The target was a bacterial protein, annotated as a putative beta-lactamase-inhibitor-like PepSY-like domain-containing protein: MNTLKTLSTVVFSLLAFGVTTAQDEGLVPISTLPASAQSFIKQHFSANSIVSVWQDTEKGKVEDYTVLFADGTEIEFRADGNWKEVKSRNGQVSPKIVPTKITKYVHKNYPNVIVKEIKKERTKYEVDLSNGVELIFNLNGKFLKIDD

The starting design was a 69-residue minibinder of three helices: WTEEERESLLQALQEIARAVRRLRKINPELGERFFEESVKRLAKRGYDKDYVALVIAFILEKIEKRAKQ

Modelled complex:
């Protein structure tokens, strides 16, 4: 109990004094994002909708960045700035991000189901639906198979 | 918000998330109570309750995902 009060007091004191601490891993300024990631975000979101950026490091090298948006969207970007994963906490992945052929396939074959997550891999898209089904498409948006 | 006020808040939210994770390891109920109390205190300071809860949950997700690797 005293630990909870002490820890809470220290954390909230940071707000009062405006103190920031440097971290090797964790939240980073938005300007840390690669220019290509910032350009992608500008095309699909307002820059003012970015809530936070998380930097993941593996063996001393940047592995990826995860951007959280106000609407609960998360986008993972590779270190080179190309996106690899988009998911939504509170709704569906923006249809503007999902390839049109994939959106059409899901709408036709799963009419009351939304896309919760899309991963862009080297040779395929993996799409997670709200009903728990995972769909695999090639990079041109052609359906390949259902995965578990 | 100025950029510095935003950065200070985000750093405080990161520390809250780290504390929640440590407390969850000791007792999950303590972790959740600290999370709820931290959001409540931020709300009393005028911060949006849903916004700060969202960021804390996001940081927790990243920290917990990293720890399992």
């Amino acid at each position: 109990m005293n630990t909870l009060k002490t820890l809470s007091t220290v954390v909230f004191s940071l707000l009062a004094f405006g103190v920031t601490t440097a971290q090797d891993e964790g939240l980073v300024p938005i300007s840390t994002l690669p220019a290509s990631a910032q350009s992608f975000i500008k095309q699909h979101f307002s820059a003012n909708s970015i809530v936070s950026v998380w930097q993941d490091t593996e063996k001393g090298k940047v592995e990826d960045y995860t951007v959280l948006f106000a609407d609960g969207t998360e986008i993972e970007f590779r270190a080179d700035g190309n996106w690899k994963e988009v998911k939504s906490r509170n709704g569906q992945v923006s249809p503007k991000i999902v390839p049109t052929k994939i959106t059409k396939y899901v709408h036709k074959n799963y009419p009351n189901v939304i896309v919760k997550e899309i991963k862009k891999e080297r040779t395929k898209y993996e799409v997670d639906l709200s009903n728990g089904v995972e769909l695999i498409f090639n990079l041109n948006g052609k359906f390949l198979k259902i995965d578990d | 918000w100025t950029e510095e006020e935003r950065e200070s808040l985000l750093q405080a939210l990161q520390e809250i998330a780290r504390a929640v994770r440590r407390l969850r390891k000791i007792n999950p109920e303590l972790g959740e109570r600290f999370f709820e109390e931290s959001v409540k205190r931020l709300a009393k300071r005028g911060y949006d309750k849903d916004y700060v809860a969202l960021v804390i949950a996001f940081i927790l997700e990243k920290i917990e995902k990293r720890a399992k690797q």

The site centred on the target's strands, where L27, V51, W54, T66 and L68 formed a largely nonpolar surface bordered by charged residues. Binder helix 3 lay across it, with F58, I59, K62 and I63 gathered around target W54. Helix 1 touched target L27 and, together with helix 2, met the target's N-terminal helix. All structures and binding effects described here were computed, not measured. Each variant was made from the best design so far, called the working design, and compared with it.

The first variant combined R6K and R66K. Binder R6 had only grazed target I30, I50 and V51, while R66 formed salt bridges with target E25, D56 and E58. The variant was predicted to bind better, and both mutations were kept. K6 made no lasting contact. K66 lost the bridge to E25 but preserved the others, along with a hydrogen bond to the target T57 backbone. Lysine apparently sufficed for this acidic patch, though the contacts did not explain the gain.

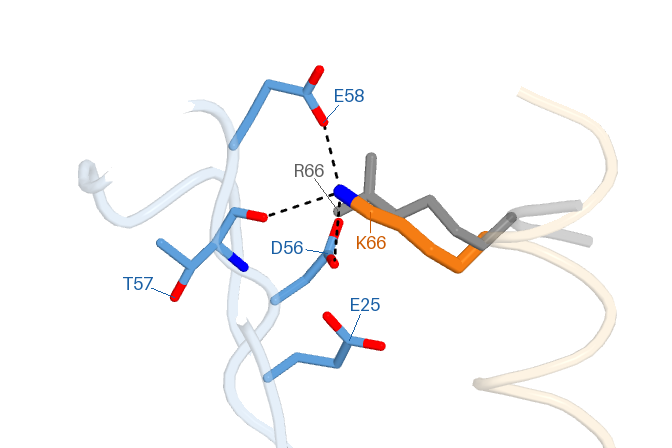
R66K is shown with target E25, D56, T57 and E58, with the old side chain gray, the new one orange and target residues blue. Throughout, dashed lines are the polar contacts of just the one model drawn; the discussion ignores those that don't recur across predictions.

F34W and R45D altered helix 2, where F34 had brushed target V11 and R45 had no regular partner. The pair had a neutral influence on modelled binding and was not retained. Neither new side chain settled against the target, which may explain the indifference, although the binder shifted and its R18 gained a hydrogen bond to the target E25 backbone.

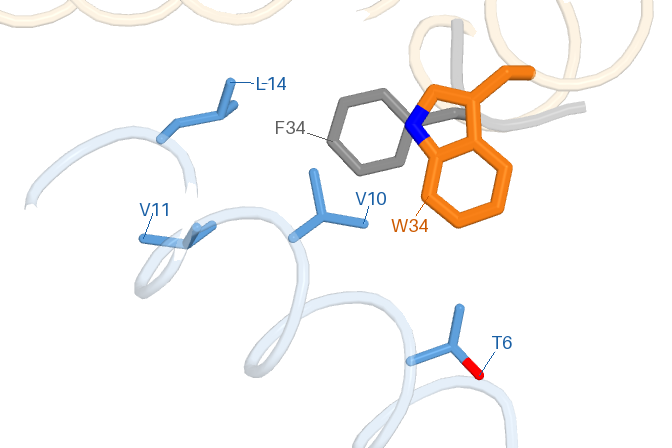
F34W is shown with target T6, V10, V11 and L14.

E15R came with I59K. Binder E15 had lightly touched target V11 and Q23, and I59 had rested on target L27 and W54. The mutations rendered the binder far less sticky in the prediction and were discarded. No reliable bound arrangement emerged. Burying a lysine charge against nonpolar side chains was a plausible cause, but E15R could have contributed.

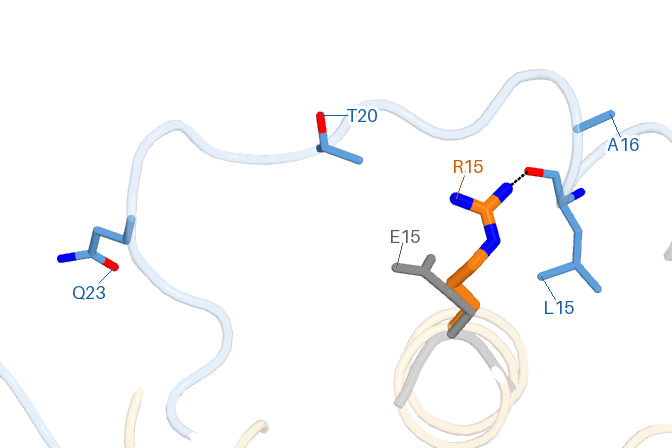
E15R is shown with target L15, A16, T20 and Q23.

S38F was paired with E61R. Binder S38 had no stable contact, while E61 bridged to target K87 and R89 beside the like-charged E74. Modelling suggested that the binder retained about the same affinity, and the working design stood. In a shifted pose, F38 met target L7, and R61 paired with E74 but lay near R89. The charge reversal probably traded one attraction and repulsion for another.

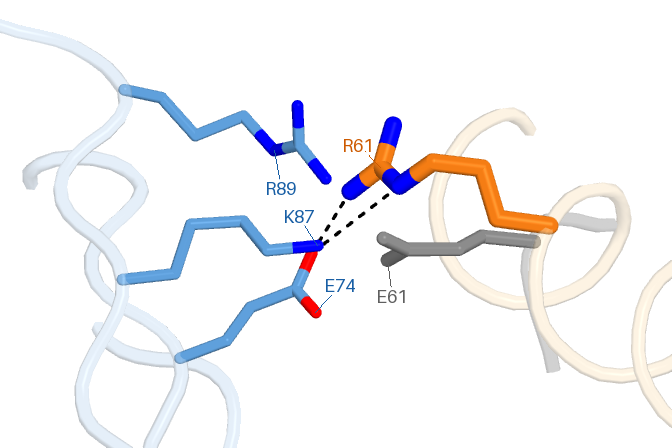
E61R is shown with target E74, K87 and R89.

R22T and L42V replaced residues with no persistent hold on the target. This variant was predicted to bind about equally well and was set aside. The new side chains likewise stayed out of the interface, consistent with the neutral result. Elsewhere, binder R33 reached target L4 and binder F58 left target S52.

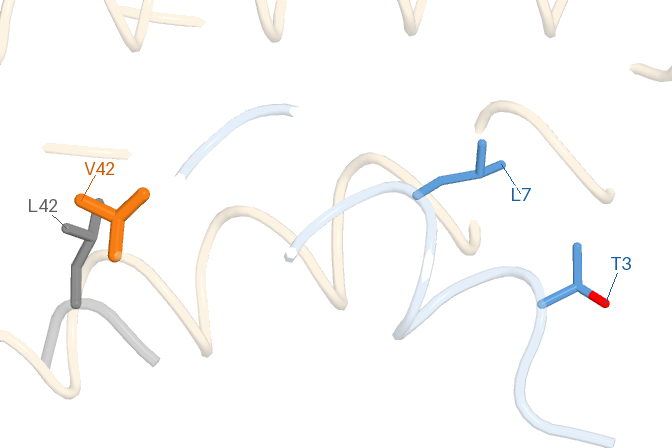
L42V is shown with target T3 and L7.

A57Y, F58Y and K62W changed helix 3. A57 had skimmed target R89, F58 had lain against target L27, S52, W54, T66, L68 and E74, and K62 had touched W54 and hydrogen-bonded to T66. Together the mutations strongly disfavored predicted binding and were dropped. The binder could not be placed with confidence. Three larger side chains may have overcrowded a close-fitting surface, though none could be blamed individually.

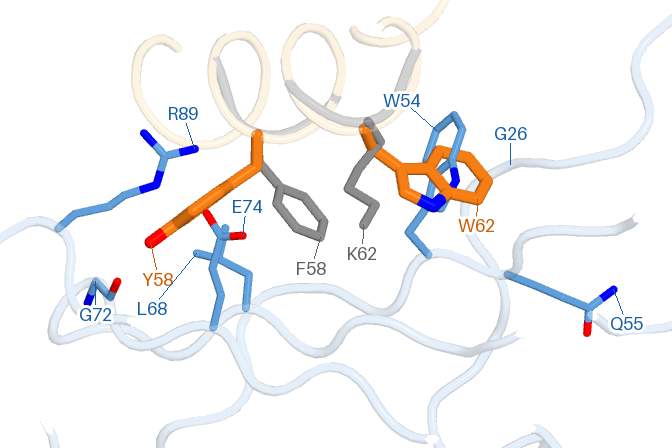
K62W and F58Y are laid onto the earlier design's pose, with target G26, W54, Q55, L68, G72, E74 and R89.

Next came R22Q and L54F. Binder R22 had stayed clear of the target, and L54 had leaned on target L68. The pair left the binder less sticky in the model and was not kept. F54 touched target V51 and A70 as well as L68, so wider contact did not mean a better design. The ring may have fitted less comfortably than leucine, but the contacts showed no clear cause.

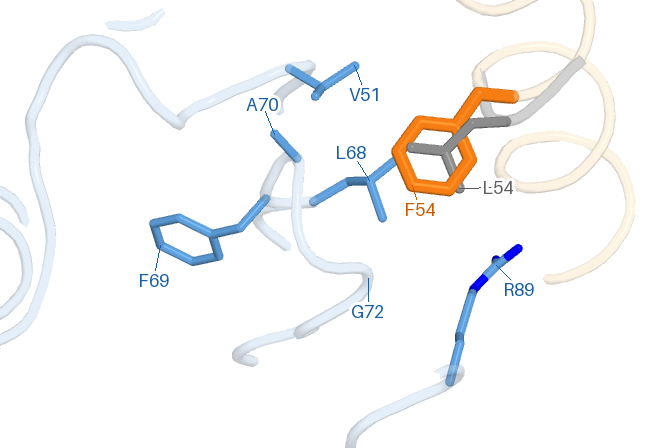
L54F is shown with target V51, L68, F69, A70, G72 and R89.

K62Q was combined with Q69R. Binder K62 had lain on target W54 and T66, while the terminal Q69 had no settled partner. Modelling suggested that the binder gained affinity, and both mutations entered the working design. Q62 preserved the packing and the hydrogen bond to T66, and R69 formed salt bridges with target D56 and D64. The added charge pairing was a likely benefit, although a neutral side chain beside W54 might also have helped.

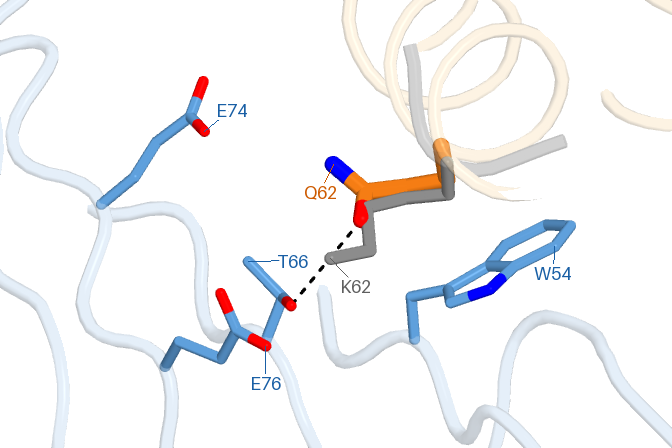
K62Q is shown with target W54, T66, E74 and E76.

L10V and Q14F changed two residues that sat on target L27, with Q14 also hydrogen-bonding to its backbone. The variant was predicted to bind far worse and was rejected. Both new residues still met L27, and F14 reached target W54, but the binder moved: its I59 lost W54 and its Q62 lost the bond to target T66. The bulky ring may have pushed helix 3 out of place.

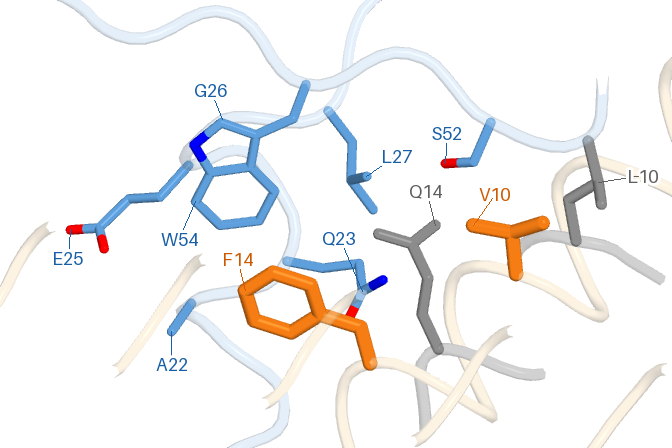
Q14F and L10V are shown with target residues including E25, G26, L27, S52 and W54.

K40E accompanied I59H. Binder K40 had no regular contact, whereas I59 had covered target L27 and W54. The pair disfavored binding in the model, so the working design was unchanged. H59 kept both partners and added a hydrogen bond to target S52. Meanwhile binder Q14 moved against W54 and lost its bond to the L27 backbone, a cost that may have outweighed the new bond.

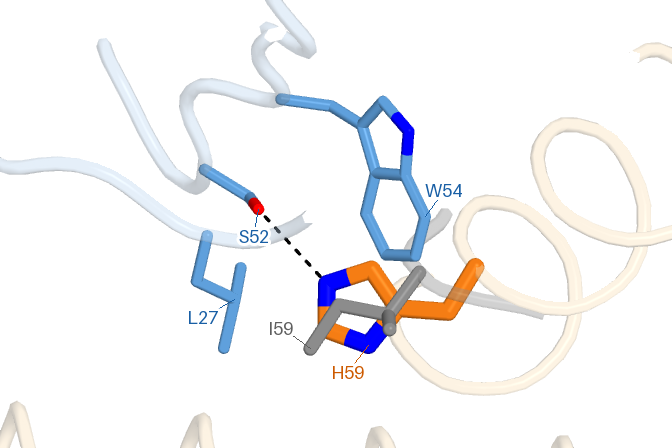
I59H is shown with target L27, S52 and W54.

L10M, R18M and F58L followed. Binder L10 had touched target L27, R18 had grazed target Q23 and E25, and F58 had spanned target S52, W54, T66, L68 and E74. The mutations made the modelled binder less sticky and were abandoned. The pose changed, bringing M10 to target I50 and V51, M18 to L27, and L58 to target G72 and R89. Losing the ring's broad footing was a reasonable explanation, though it was not tested alone.

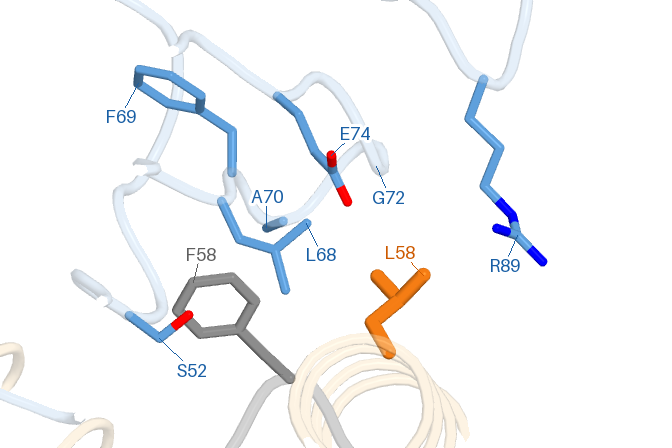
F58L is shown with target S52, L68, F69, A70, G72, E74 and R89.

I59H then returned alongside Q14V and A43V. Binder Q14 had bonded to the target L27 backbone, I59 had contacted target L27 and W54, and A43 had lain outside the interface. Modelling indicated a gain in affinity, and all three were carried forward. V14 nestled against L27 and W54, while H59 touched W54 and hydrogen-bonded to target S52. Binder F58 gave up S52 and W54. Since histidine had fared worse beside Q14, its value probably depended on its neighbour: a compact valine could cover the nonpolar surface without needing a hydrogen bond. The two variants also differed at positions 40 and 43, so this remained an inference.

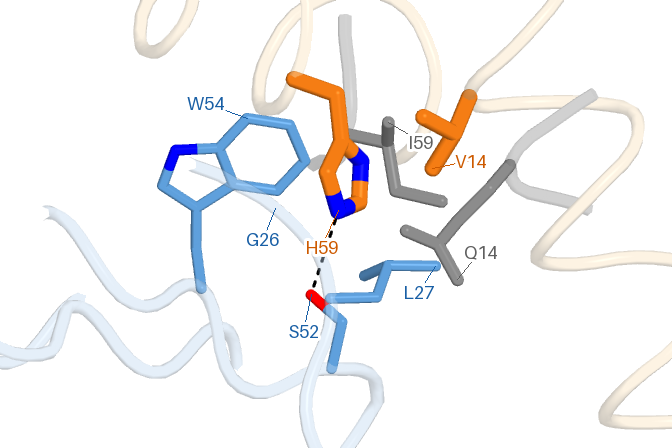
Q14V and I59H are shown with target G26, L27, S52 and W54.

Y47F, L54P and I63S were made together. Binder Y47 had met target T3, L54 had met target L68 and G72, and I63 had met target W54. The variant was expected to bind far worse and was discarded. F47 kept T3, but P54 lay against target R89, S63 scarcely reached W54, and binder L10 and V14 came off target L27. Proline may have disturbed helix 3, while serine probably offered too little nonpolar surface.

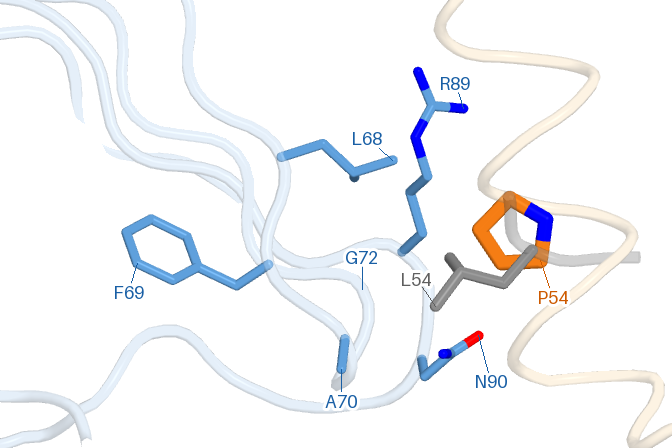
L54P is shown with target L68, F69, A70, G72, R89 and N90.

R22E was joined by the reversion H59I. Binder R22 had no fixed partner, and H59 had bonded to target S52 while touching W54. The pair strongly disfavored computed binding and was dropped. E22 remained unengaged. I59 lay on target L27 and W54 but could not supply the hydrogen bond, and the binder shifted, taking V14 off W54. This supported cooperation between V14 and H59, although an effect of the charge reversal could not be excluded.

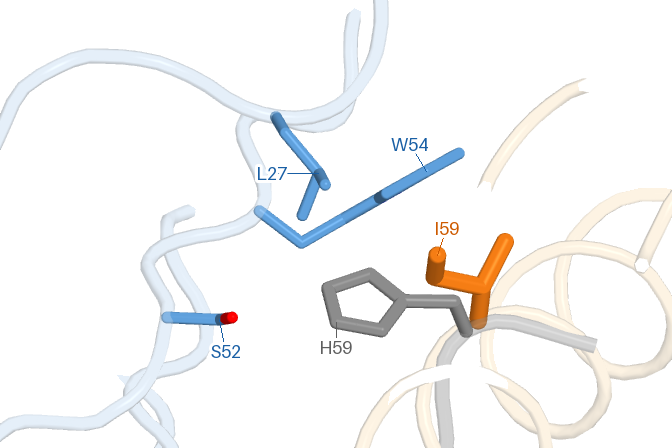
H59I is shown with target L27, S52 and W54.

R41T and E61K came next. Binder R41 had made no sustained contact, and E61 had paired with target K87 and R89. In the prediction the binder became neither noticeably more nor less sticky, and the working design stood. T41 found no partner, and K61 bridged to target E74 but approached K87, while binder V14 lost its packing. Again, this mixed patch seemed to accept either charge.

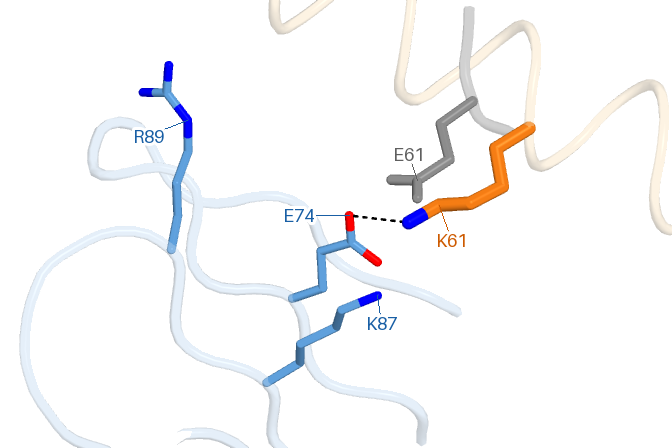
E61K is shown with target E74, K87 and R89.

F58H was paired with Q62F. Binder F58 had rested on target T66, L68 and E74, and Q62 on target W54 and T66. Modelling suggested a large loss of affinity, and neither mutation was kept. There was no dependable pose to inspect. A more polar ring at 58, a bulky aromatic at 62, or both may have spoiled the fit around T66.

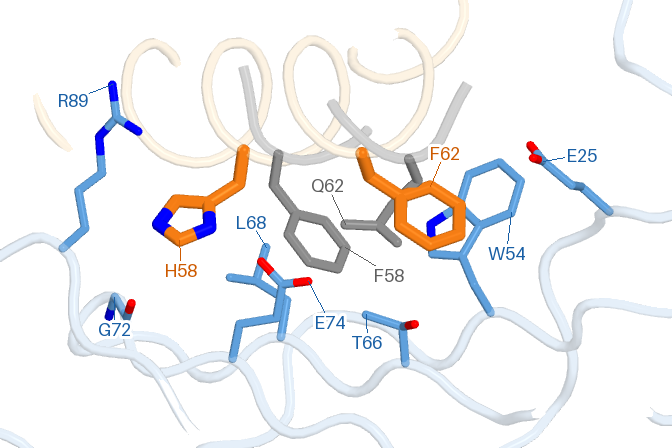
F58H and Q62F are shown with target E25, W54, T66, L68, G72, E74 and R89.

Another variant carried L10Q, E15Q and I63K. Binder L10 had contacted target L27 and S52, I63 had contacted target W54, and E15 had no consistent partner. It was predicted to bind far worse and was rejected. Q10 only brushed its former partners, Q15 grazed target V11, and K63 stayed on W54 while binder V14 left it. Polar side chains at 10 and 63 probably weakened the nonpolar cluster.

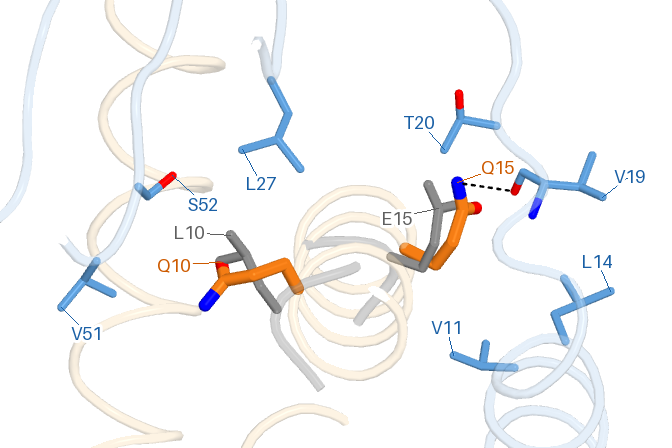
L10Q and E15Q are shown with target residues including V11, L27, V51 and S52.

L30A was combined with E61D. Binder L30 had lain off the interface, and E61 had bridged to target K87 and R89 near E74. The pair favored predicted binding and was adopted. A30 made no stable contact, and D61 held R89, lost K87 and remained near E74. Binder E5 also came against target L4. These small changes did not clearly explain the gain or assign it to either mutation.

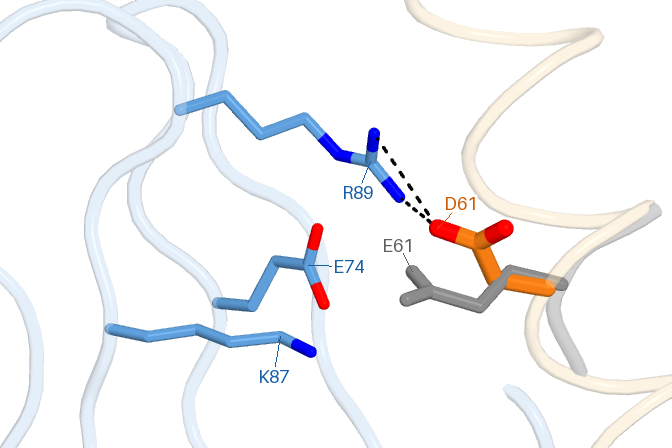
E61D is shown with target E74, K87 and R89.

That variant was the best overall, with a confidently modelled interface and far better predicted binding than the start. It carried R6K, Q14V, L30A, A43V, I59H, E61D, K62Q, R66K and Q69R: WTEEEKESLLQALVEIARAVRRLRKINPEAGERFFEESVKRLVKRGYDKDYVALVIAFHLDQIEKKAKR

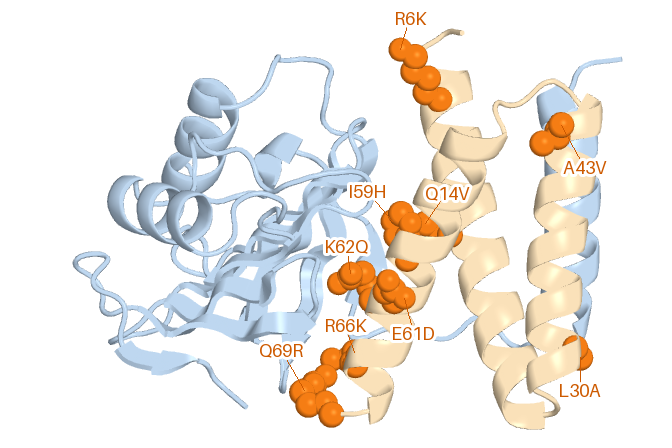
The final complex is shown with the target pale blue, the binder pale orange and side chains that differ from the start as orange spheres.

Overall, the predictions favored a close, mostly nonpolar fit over target L27, W54 and L68, supplied by binder L10, V14, L54, F58 and I63. Within it they favored hydrogen bonds from binder Q62 to target T66 and from binder H59 to target S52, with histidine faring well only in designs that had valine at 14. At the rim, the favored design set positive side chains at 65, 66 and 69 against target E76, D56 and E58. Binder position 61 tolerated either charge, with aspartate in the best design.

Because mutations came in groups, the warnings were less certain for any single position. The predictions disfavored variants that replaced binder L10 or F58, placed aromatic rings at 14, 54 or 62, put proline at 54 or lysine at 59, or made position 63 polar.